Scientist: How does an antibody grip a site with so little to hold? This stretch of a Bacillota holin offers mostly small or greasy side chains, on helices and loops, with few polar groups beyond threonines and the backbone.

The target sequence is: MDKEYWKRWIRAAGIRAIKTMAQTAVAAIGTTAVISGVDWALVGSTAALAGIMSLLTSIAGLPELKV

The starting antibody Fv is: VH: QVQLQQSGSELVRPGASVKLSCKASGYTSDTIEFHWVKQRPGQGLEWIGTINVVTLKAYYDEKFKNKATLTVDTSSSTAFMQLSSLTSEDSAVYFCTRGDYDYETGKSTHYWGQGTLVTVSA VL: QAVVTQESALTTSPGETVTLTCRSSTGAVTTDHYVNWVQEKPDHFFTGLIGDTSYRLPGVPARFSGSLIGHKAALTITGAQTEDESVYFCALGYNHHYVFGGGTKLTVL

Here is the predicted structure of the unmutated complex.
């Protein structure tokens, strides 16, 4: 794999992880939250875990090269 | 189209427990919460509780916090409500709703299931 | 706890504009209450109409609109039709909790 392939892969995986974190944070906040009632520790930890899982899933999706 | 399919009607004895299910289909990635609502015959609606699908945290009306237990199986997009220590006051139609978030508009919408009749009979 | 109050019944005629209101015992209804309006059709069939105060759900006719008027939430039906004869509930959500109003029976004659 050349350097340009890994640059594109890292960018795509990074963008996917950020998008996943944002969507998870929105979902964790809920439909009726007020700003004073948001449990930011729970939202942040839930979103961070989702981002980590996105990156790990992207890594696990890399093809295995035998040659 | 979004859809919710609730489990079938239940006939149970006082003191027993029942577990109701509510399966979401169509655009389930947009669903962030499930809500449960009670309607007794000839009466209005009572909100029972809400469960968040990513945090798995449940919120209950004070009246139901010792009656209902909300869970969700995220892999099947199915919400569950267990009602314990049933009495005749628990005979009602129980609805689930799914709270969806539209990321393009920033607005939330709610879609209703068909309801499940629970009859508690001595 | 909060009590949410709606008109028990309203009567209108086809083509007329009717406004249903929804008030809270705890104070003014704001966008922080994430007002939902729900229609109960015959056979206990519930259909969401309005979410998040004024957002009309997909497939809901344009004659339905939601707003805040005075210190209340309002559902306005502009040009009522005979099929709009139903019971309408409002729900107020606040900080992960919801309360339903008692419902308004709308009659269209």
């Amino acid at each position: 794999m050349d350097k340009e392939y890994w640059k594109r892969w890292i960018r795509a995986a990074g963008i996917r992880a950020i998008k996943t974190m944002a969507q998870t944070a929105v979902a964790a906040i809920g439909t009726t939250a007020v700003i004073s009632g948001v449990d930011w520790a729970l939202v942040g930890s839930t979103a961070a875990l989702a981002g980590i899982m996105s990156l790990l899933t992207s890594i696990a999706g890399l093809p295995e090269l035998k040659v | 189209q979004v859809q919710l399919q609730q489990s079938g009607s239940e006939l149970v004895r006082p003191g027993a427990s029942v577990k109701l299910s509510c399966k979401a289909s169509g655009y389930t990635s947009d669903t962030i919460e499930f809500h449960w609502v009670k309607q007794r015959p000839g009466q209005g609606l009572e909100w029972i509780g809400t469960i968040n699908v990513v945090t798995l945290k449940a919120y209950y009306d004070e009246k139901f916090k010792n009656k209902a237990t909300l869970t969700v199986d995220t892999s099947s997009s199915t919400a569950f409500m267990q009602l314990s220590s049933l009495t005749s006051e628990d005979s009602a139609v129980y609805f689930c709703t799914r709270g969806d978030y539209d990321y393009e508009t920033g607005k939330s919408t709610h879609y209703w299931g068909q309801g499940t009749l629970v009859t508690v009979s001595a | 706890q909060a009590v949410v109050t709606q008109e028990s019944a309203l009567t209108t005629s086809p083509g007329e504009t009717v406004t249903l209101t929804c008030r809270s015992s705890t104070g003014a209804v704001t966008t922080d209450h994430y007002v939902n309006w729900v229609q109960e059709k015959p056979d206990h069939f519930f259909t969401g109409l309005i979410g998040d105060t004024s957002y009309r759900l997909p497939g809901v006719p344009a004659r339905f609109s939601g707003s805040l008027i005075g210190h209340k939430a309002a559902l306005t039906i502009t040009g009522a039709q005979t099929e709009d004869e139903s019971v309408y509930f409002c729900a107020l959500g606040y900080n992960h909790h919801y309360v339903f109003g008692g419902g308004t029976k709308l009659t269209v004659l």

Colleague: It has to combine close packing with well-placed hydrogen bonds. All structures and outcomes here are computed predictions, untested by experiment. H: and L: mark the antibody's heavy and light chains, target residues have no prefix, and numbering runs sequentially along each chain.

Initially, the heavy chain covers the helix around Q23 to A28 and reaches L42 and T46, while both chains meet the loop from G30 to V34. Each round is compared with the template, the best design so far.

Scientist: What happens with Y to F at position H:103?

Colleague: Predicted binding is about the same, so the template stays. In CDR-H3, H:Y103 packs against Q23 and V26 and hydrogen-bonds to the Q23 backbone. Phenylalanine keeps the packing without that bond, and H:V54 loses touch with T46. The ring seems to matter more than its hydroxyl.

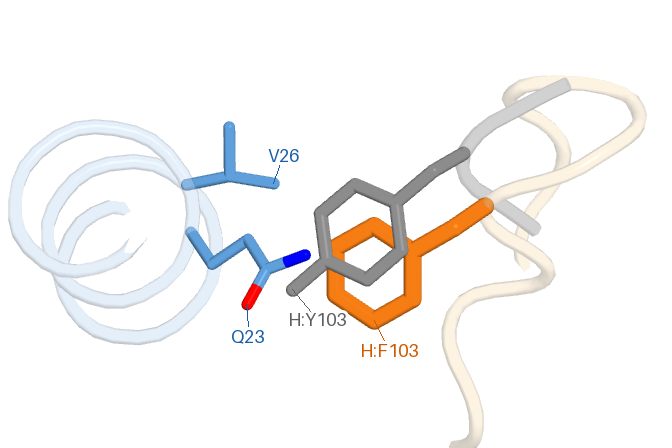
Y to F at position H:103 beside Q23 and V26, with the old side chain gray, the new one orange and target residues blue. Here and below, any dashes link polar atoms that lie close in one sampled model; some don't hold up in repeat predictions, and the text doesn't count them.

Scientist: And Y to S at position H:101, with G to L at position L:93?

Colleague: The pair is predicted to bind far more weakly and is dropped. H:Y101 rests on V26, and L:G93, in CDR-L3, grazes T32. The variant has no reliable pose. Serine offers less packing surface and leucine might crowd the target loop, but their effects can't be separated.

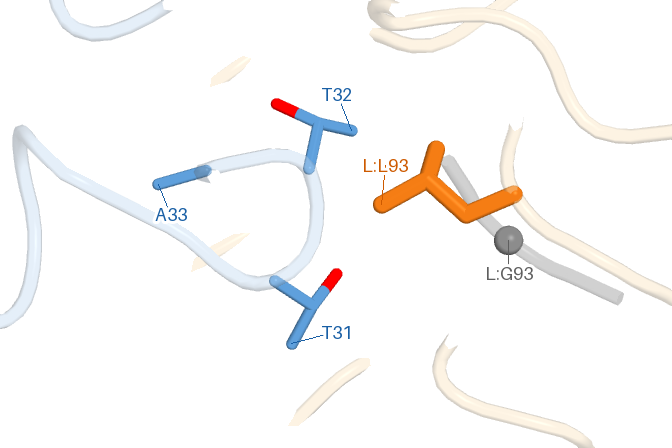
G to L at position L:93, near T31, T32 and A33.

Scientist: What about D to N at position H:30, Y to T at position L:34 and H to Y at position L:96?

Colleague: This variant outperforms by a wide margin in silico and becomes the template. L:Y96 keeps histidine's packing on A33 and backbone hydrogen bond to T32, and adds bonds to the backbones of I29 and T32. In CDR-L1, L:T34 still packs on T32, but gives up packing on T31 and bonds to the backbone of T31 instead of A33. Position H:30 has no steady contact either way, while H:E33 loses its packing on G30 and L:D32 its packing on V34.

Bonding to exposed backbone plausibly suits a loop with such small side chains, though no single mutation can take the credit.

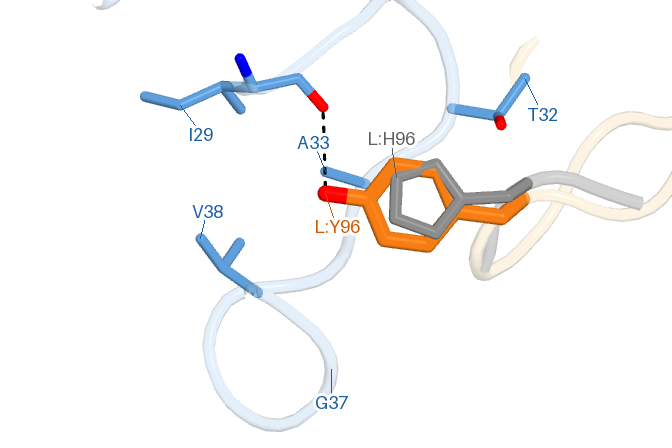
H to Y at position L:96, among I29, T32, A33, G37 and V38.

Scientist: Next, E to S at position H:33, N to K at position H:52 and Y to Q at position L:96?

Colleague: Together they are predicted to impair binding severely, and none is kept. In the template, H:E33 hydrogen-bonds to T31's side chain and backbone, H:N52 to the A27 backbone, and L:Y96 to I29 and T32. No trustworthy pose emerges afterward. The replacements are polar too, so I suspect these bonds need a particular reach and geometry.

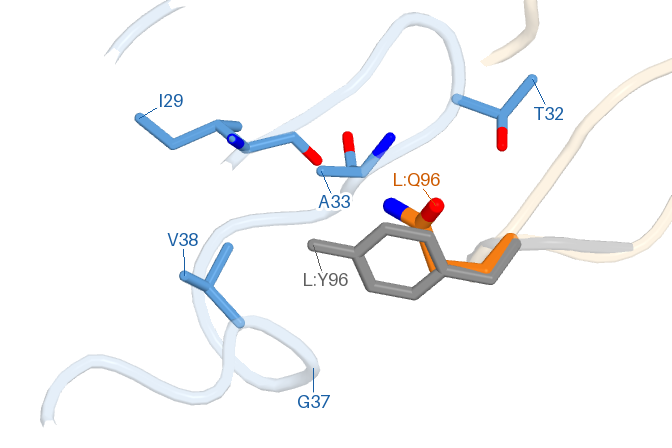
Y to Q at position L:96, with the variant laid onto the earlier pose near I29, T32 and A33.

Scientist: How about T to L at position H:55, D to W at position L:32 and Y to W at position L:96?

Colleague: That design underperforms in silico, so the template stands. It also docks differently. Position H:55, in CDR-H2, moves from A28 and L42 to T20 and A50. Position L:32 trades a faint contact with V34 for faint ones with A22 and V26. L:W96 lies against Q23 and T24, without tyrosine's bonds to I29 and T32. The added bulk may fit the original arrangement poorly.

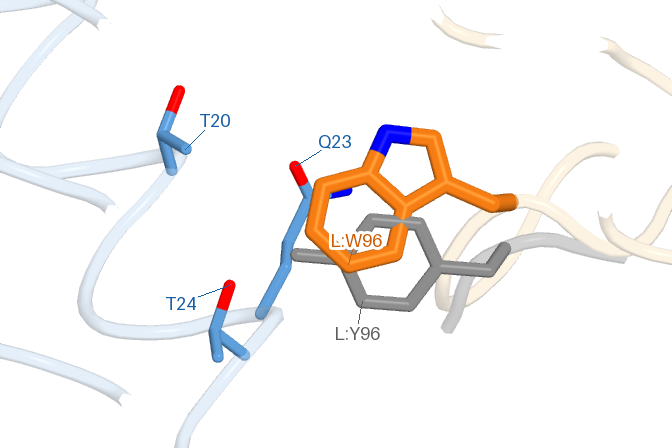
Y to W at position L:96, with the old binder laid onto the new pose near T20, Q23 and T24.

Scientist: What does Y to L at position L:96 do alone?

Colleague: Predicted binding is much weaker, and tyrosine stays. Leucine keeps a backbone hydrogen bond to T32, but loses the I29 bond, the backbone-to-backbone link with T32 and the packing on A33. H:E33 regains G30 and H:N52 adds a bond to the A28 backbone, apparently without compensating. This suggests the position needs tyrosine's shape and polar tip, beyond mere hydrophobicity.

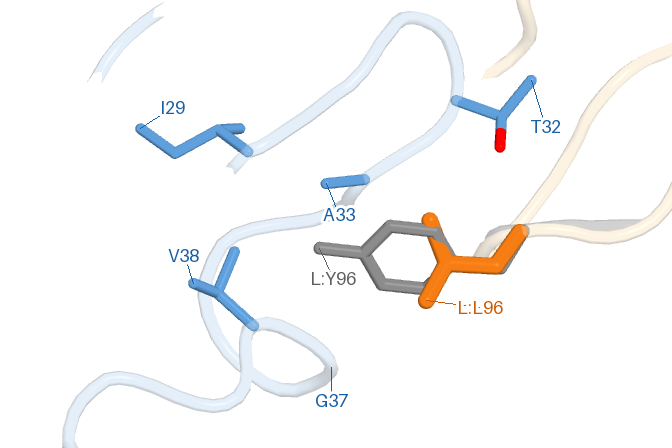
Y to L at position L:96, beside I29, T32 and A33.

Scientist: Then Y to L at position H:101, Y to E at position L:94 and Y to I at position L:96?

Colleague: The combination underperforms badly in silico and is set aside. The template's tyrosines cover V26, V34 and the I29 to A33 stretch, respectively, and the variant's pose is too uncertain to read. Glutamate would put charge beside greasy V34, and isoleucine has no hydroxyl to offer I29. Either could contribute.

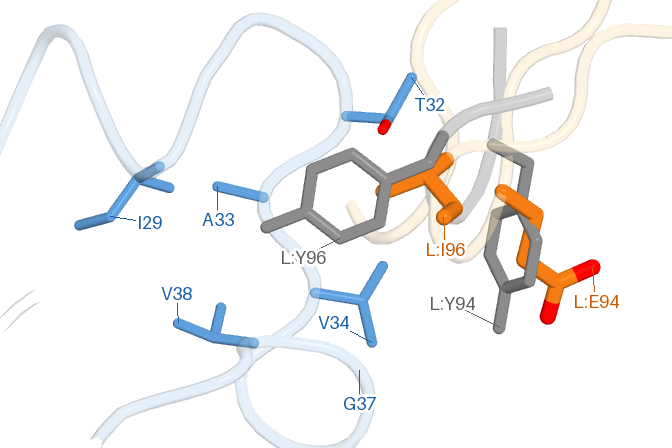
Y to I at position L:96 and Y to E at position L:94, near I29, T32, A33 and V34.

Scientist: And Y to L at position H:101 by itself?

Colleague: It leaves predicted binding essentially unchanged, and the template is retained. Leucine packs on V26 as tyrosine does, so a sizeable hydrophobic side chain seems sufficient. That points to the light-chain mutations as the likelier trouble in the previous round.

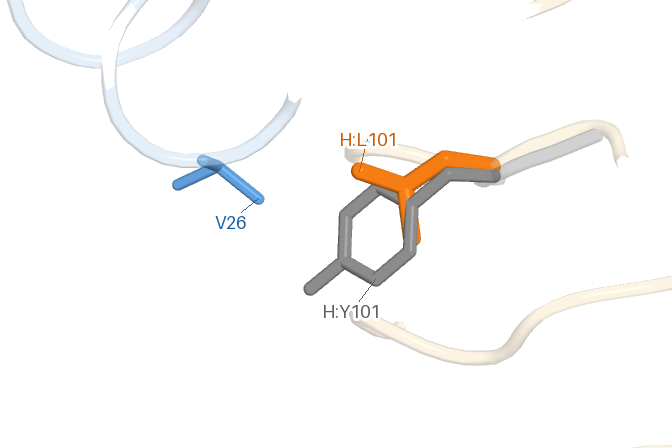
Y to L at position H:101, beside V26.

Scientist: What comes of N to M at position H:52 with T to M at position H:55?

Colleague: These are predicted to impair binding and aren't carried forward. H:M52 packs on A28 but forfeits asparagine's bond to the A27 backbone. H:M55 keeps A28 and L42 and reaches T46, while H:V54 loses A28. The added greasy contact may not repay the lost hydrogen bond and rearranged packing.

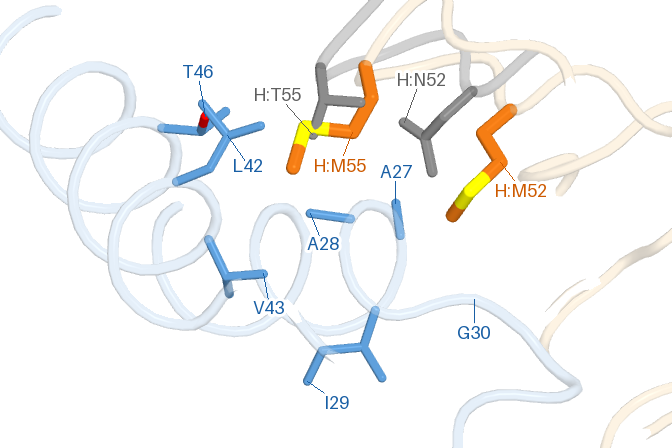
N to M at position H:52 and T to M at position H:55, near A27, A28, L42 and T46.

Scientist: How do K to T at position H:57 and Y to D at position H:103 fare?

Colleague: The variant is predicted to bind much more weakly, so neither stays. The pose shifts. H:K57 lightly touches D39 and L42, whereas threonine only brushes L42. H:D103 holds no steady contact, giving up Q23 and V26. A short, charged side chain probably covers that helix face poorly, though removing the positive charge near D39 may also count.

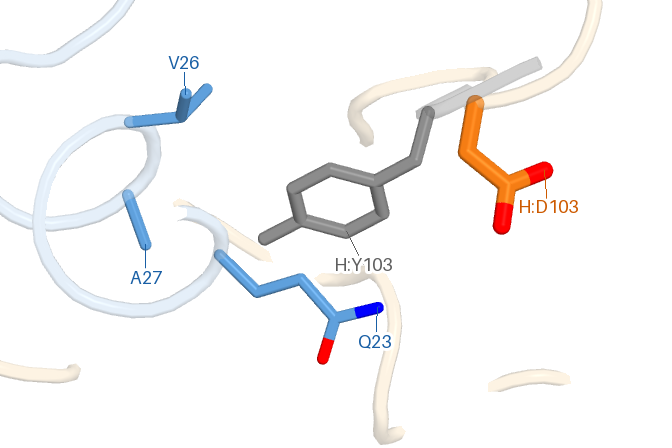
Y to D at position H:103, near Q23, V26 and A27.

Scientist: What about T to F at position H:55 and T to H at position L:34?

Colleague: A large loss of binding is predicted, and both threonines remain. H:T55 sits against A28 and L42, while L:T34 bonds to the T31 backbone and packs on T32. With the rings in place, no dependable pose is found. Crowding is possible, but the starting design accommodates tyrosine at L:34, so size alone is a doubtful explanation there.

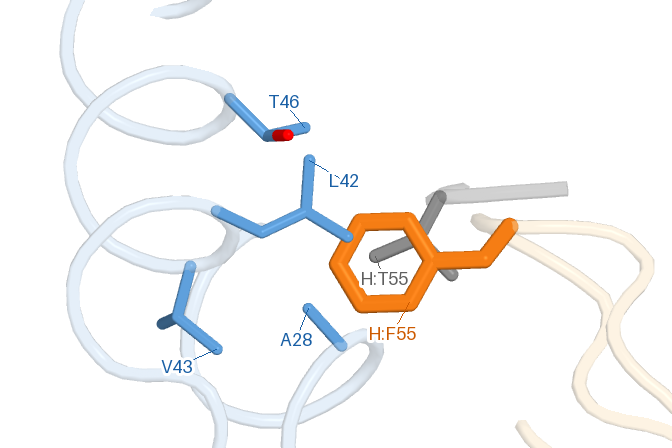
T to F at position H:55, near A28, L42, V43 and T46.

Scientist: And Y to V at position H:103 with Y to T at position L:94?

Colleague: This pair underperforms heavily in silico and is discarded. H:V103 has no steady hold on Q23 or V26. L:T94 only skims T32 and V34, where tyrosine packs against V34, and neighboring L:N95 loses V34 too. Both replacements look too short to cover what the rings do.

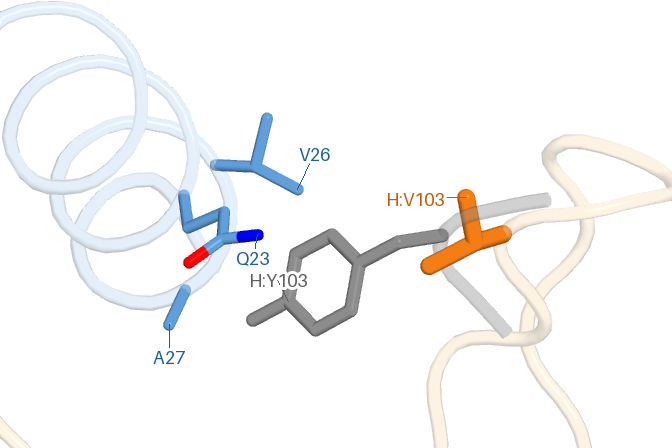
Y to V at position H:103, near Q23, V26 and A27.

Scientist: What does G to V at position H:99 do?

Colleague: It is predicted to bind more tightly and joins the template. Glycine has no steady target contact, and valine just reaches T31. H:N52 gains a bond to the A28 backbone, while H:I32 loses its packing on T31 and L:T34 its bond to that residue. These trades don't clearly explain the gain. Valine might fill a gap or stiffen the base of CDR-H3.

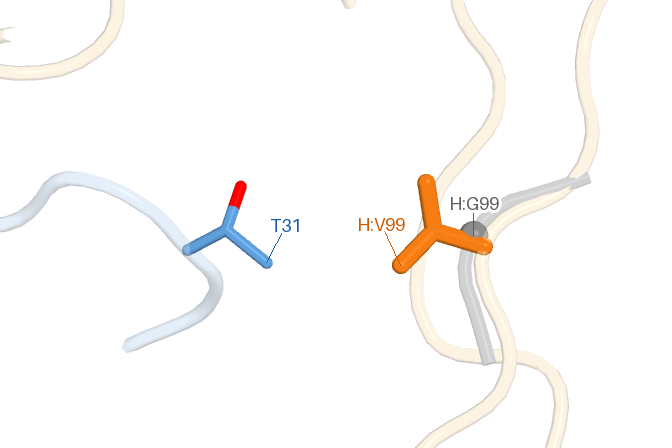
G to V at position H:99, beside T31.

Scientist: And Y to W at position L:96, on this template?

Colleague: Tryptophan is predicted to impair binding sharply, so tyrosine is kept. It packs on I29, G30 and A33 and retains a backbone bond to T32, but loses the I29 hydrogen bond. L:T34 and L:Y98 gain bonds to T31, and L:T34 stops packing on T32. As with leucine, nonpolar contact seems a poor substitute for tyrosine's bond to I29.

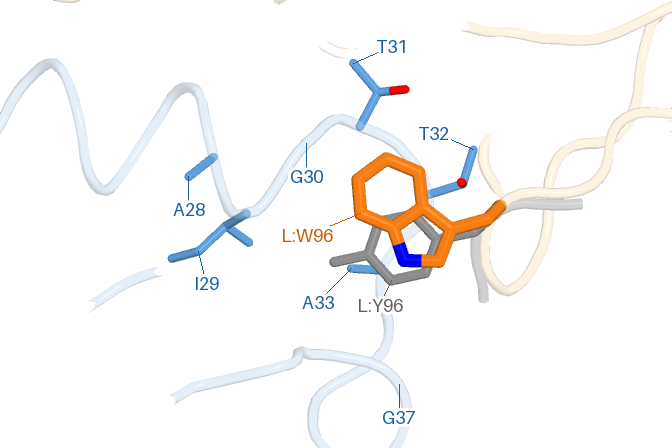
Y to W at position L:96, near I29, G30, T32 and A33.

Scientist: What about V to A at position H:54 and Y to T at position L:98?

Colleague: Together they are predicted to improve binding, and both enter the template. H:A54 still packs on A27 and A28, while L:T98 only grazes T32, which tyrosine packs against. L:T34 recovers its bond to the T31 backbone, and L:Y96 its backbone-to-backbone link with T32. Smaller side chains may let the target loop settle, though neither mutation is isolated.

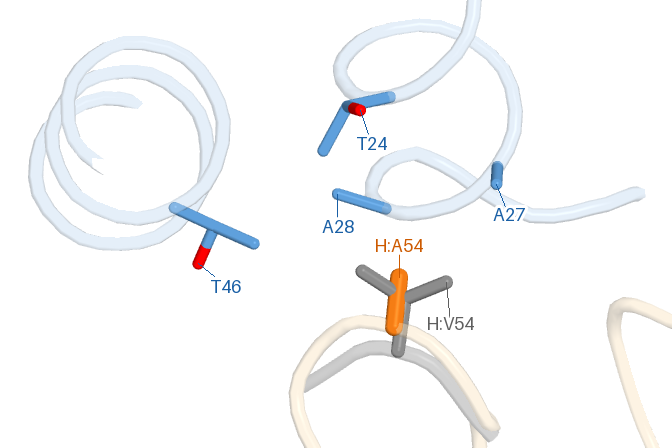
V to A at position H:54, near T24, A27, A28 and T46.

Scientist: Which design comes out best overall?

Colleague: That one, with a confidently modelled interface and far tighter predicted binding than the start. It carries H:N30, H:A54, H:V99, L:T34, L:Y96 and L:T98.

Its sequence is: VH: QVQLQQSGSELVRPGASVKLSCKASGYTSNTIEFHWVKQRPGQGLEWIGTINVATLKAYYDEKFKNKATLTVDTSSSTAFMQLSSLTSEDSAVYFCTRVDYDYETGKSTHYWGQGTLVTVSA VL: QAVVTQESALTTSPGETVTLTCRSSTGAVTTDHTVNWVQEKPDHFFTGLIGDTSYRLPGVPARFSGSLIGHKAALTITGAQTEDESVYFCALGYNYHTVFGGGTKLTVL

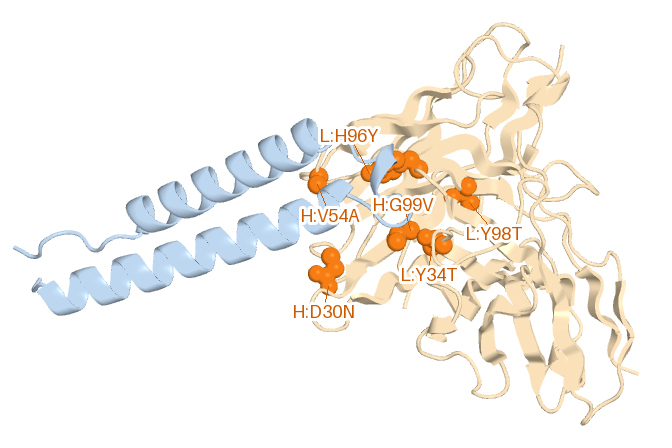
The final complex, with the target pale blue, the binder pale orange and side chains that differ from the start as orange spheres.

Scientist: So what does this target want from a binder?

Colleague: The predictions favor hydrogen bonds to its backbone, surrounded by fitted packing. The clearest preference is tyrosine at L:96, engaging I29, T32 and A33. In the final model, H:E33 and L:T34 bond to T31, L:N95 to T32, and H:N52 to A27 and A28, while H:K57 forms a salt bridge with D39.

For packing, they favor an aromatic ring at H:103 over Q23 and V26, tyrosine or leucine at H:101, tyrosine at L:94 against V34, and valine at H:99. Small residues at H:54, H:55 and L:98 appear to suit, though that evidence comes from combined mutations.

They argue against trading backbone hydrogen bonds for greasy bulk, especially at L:96, and more tentatively against enlarging H:55 or putting short or charged side chains at H:103 and L:94.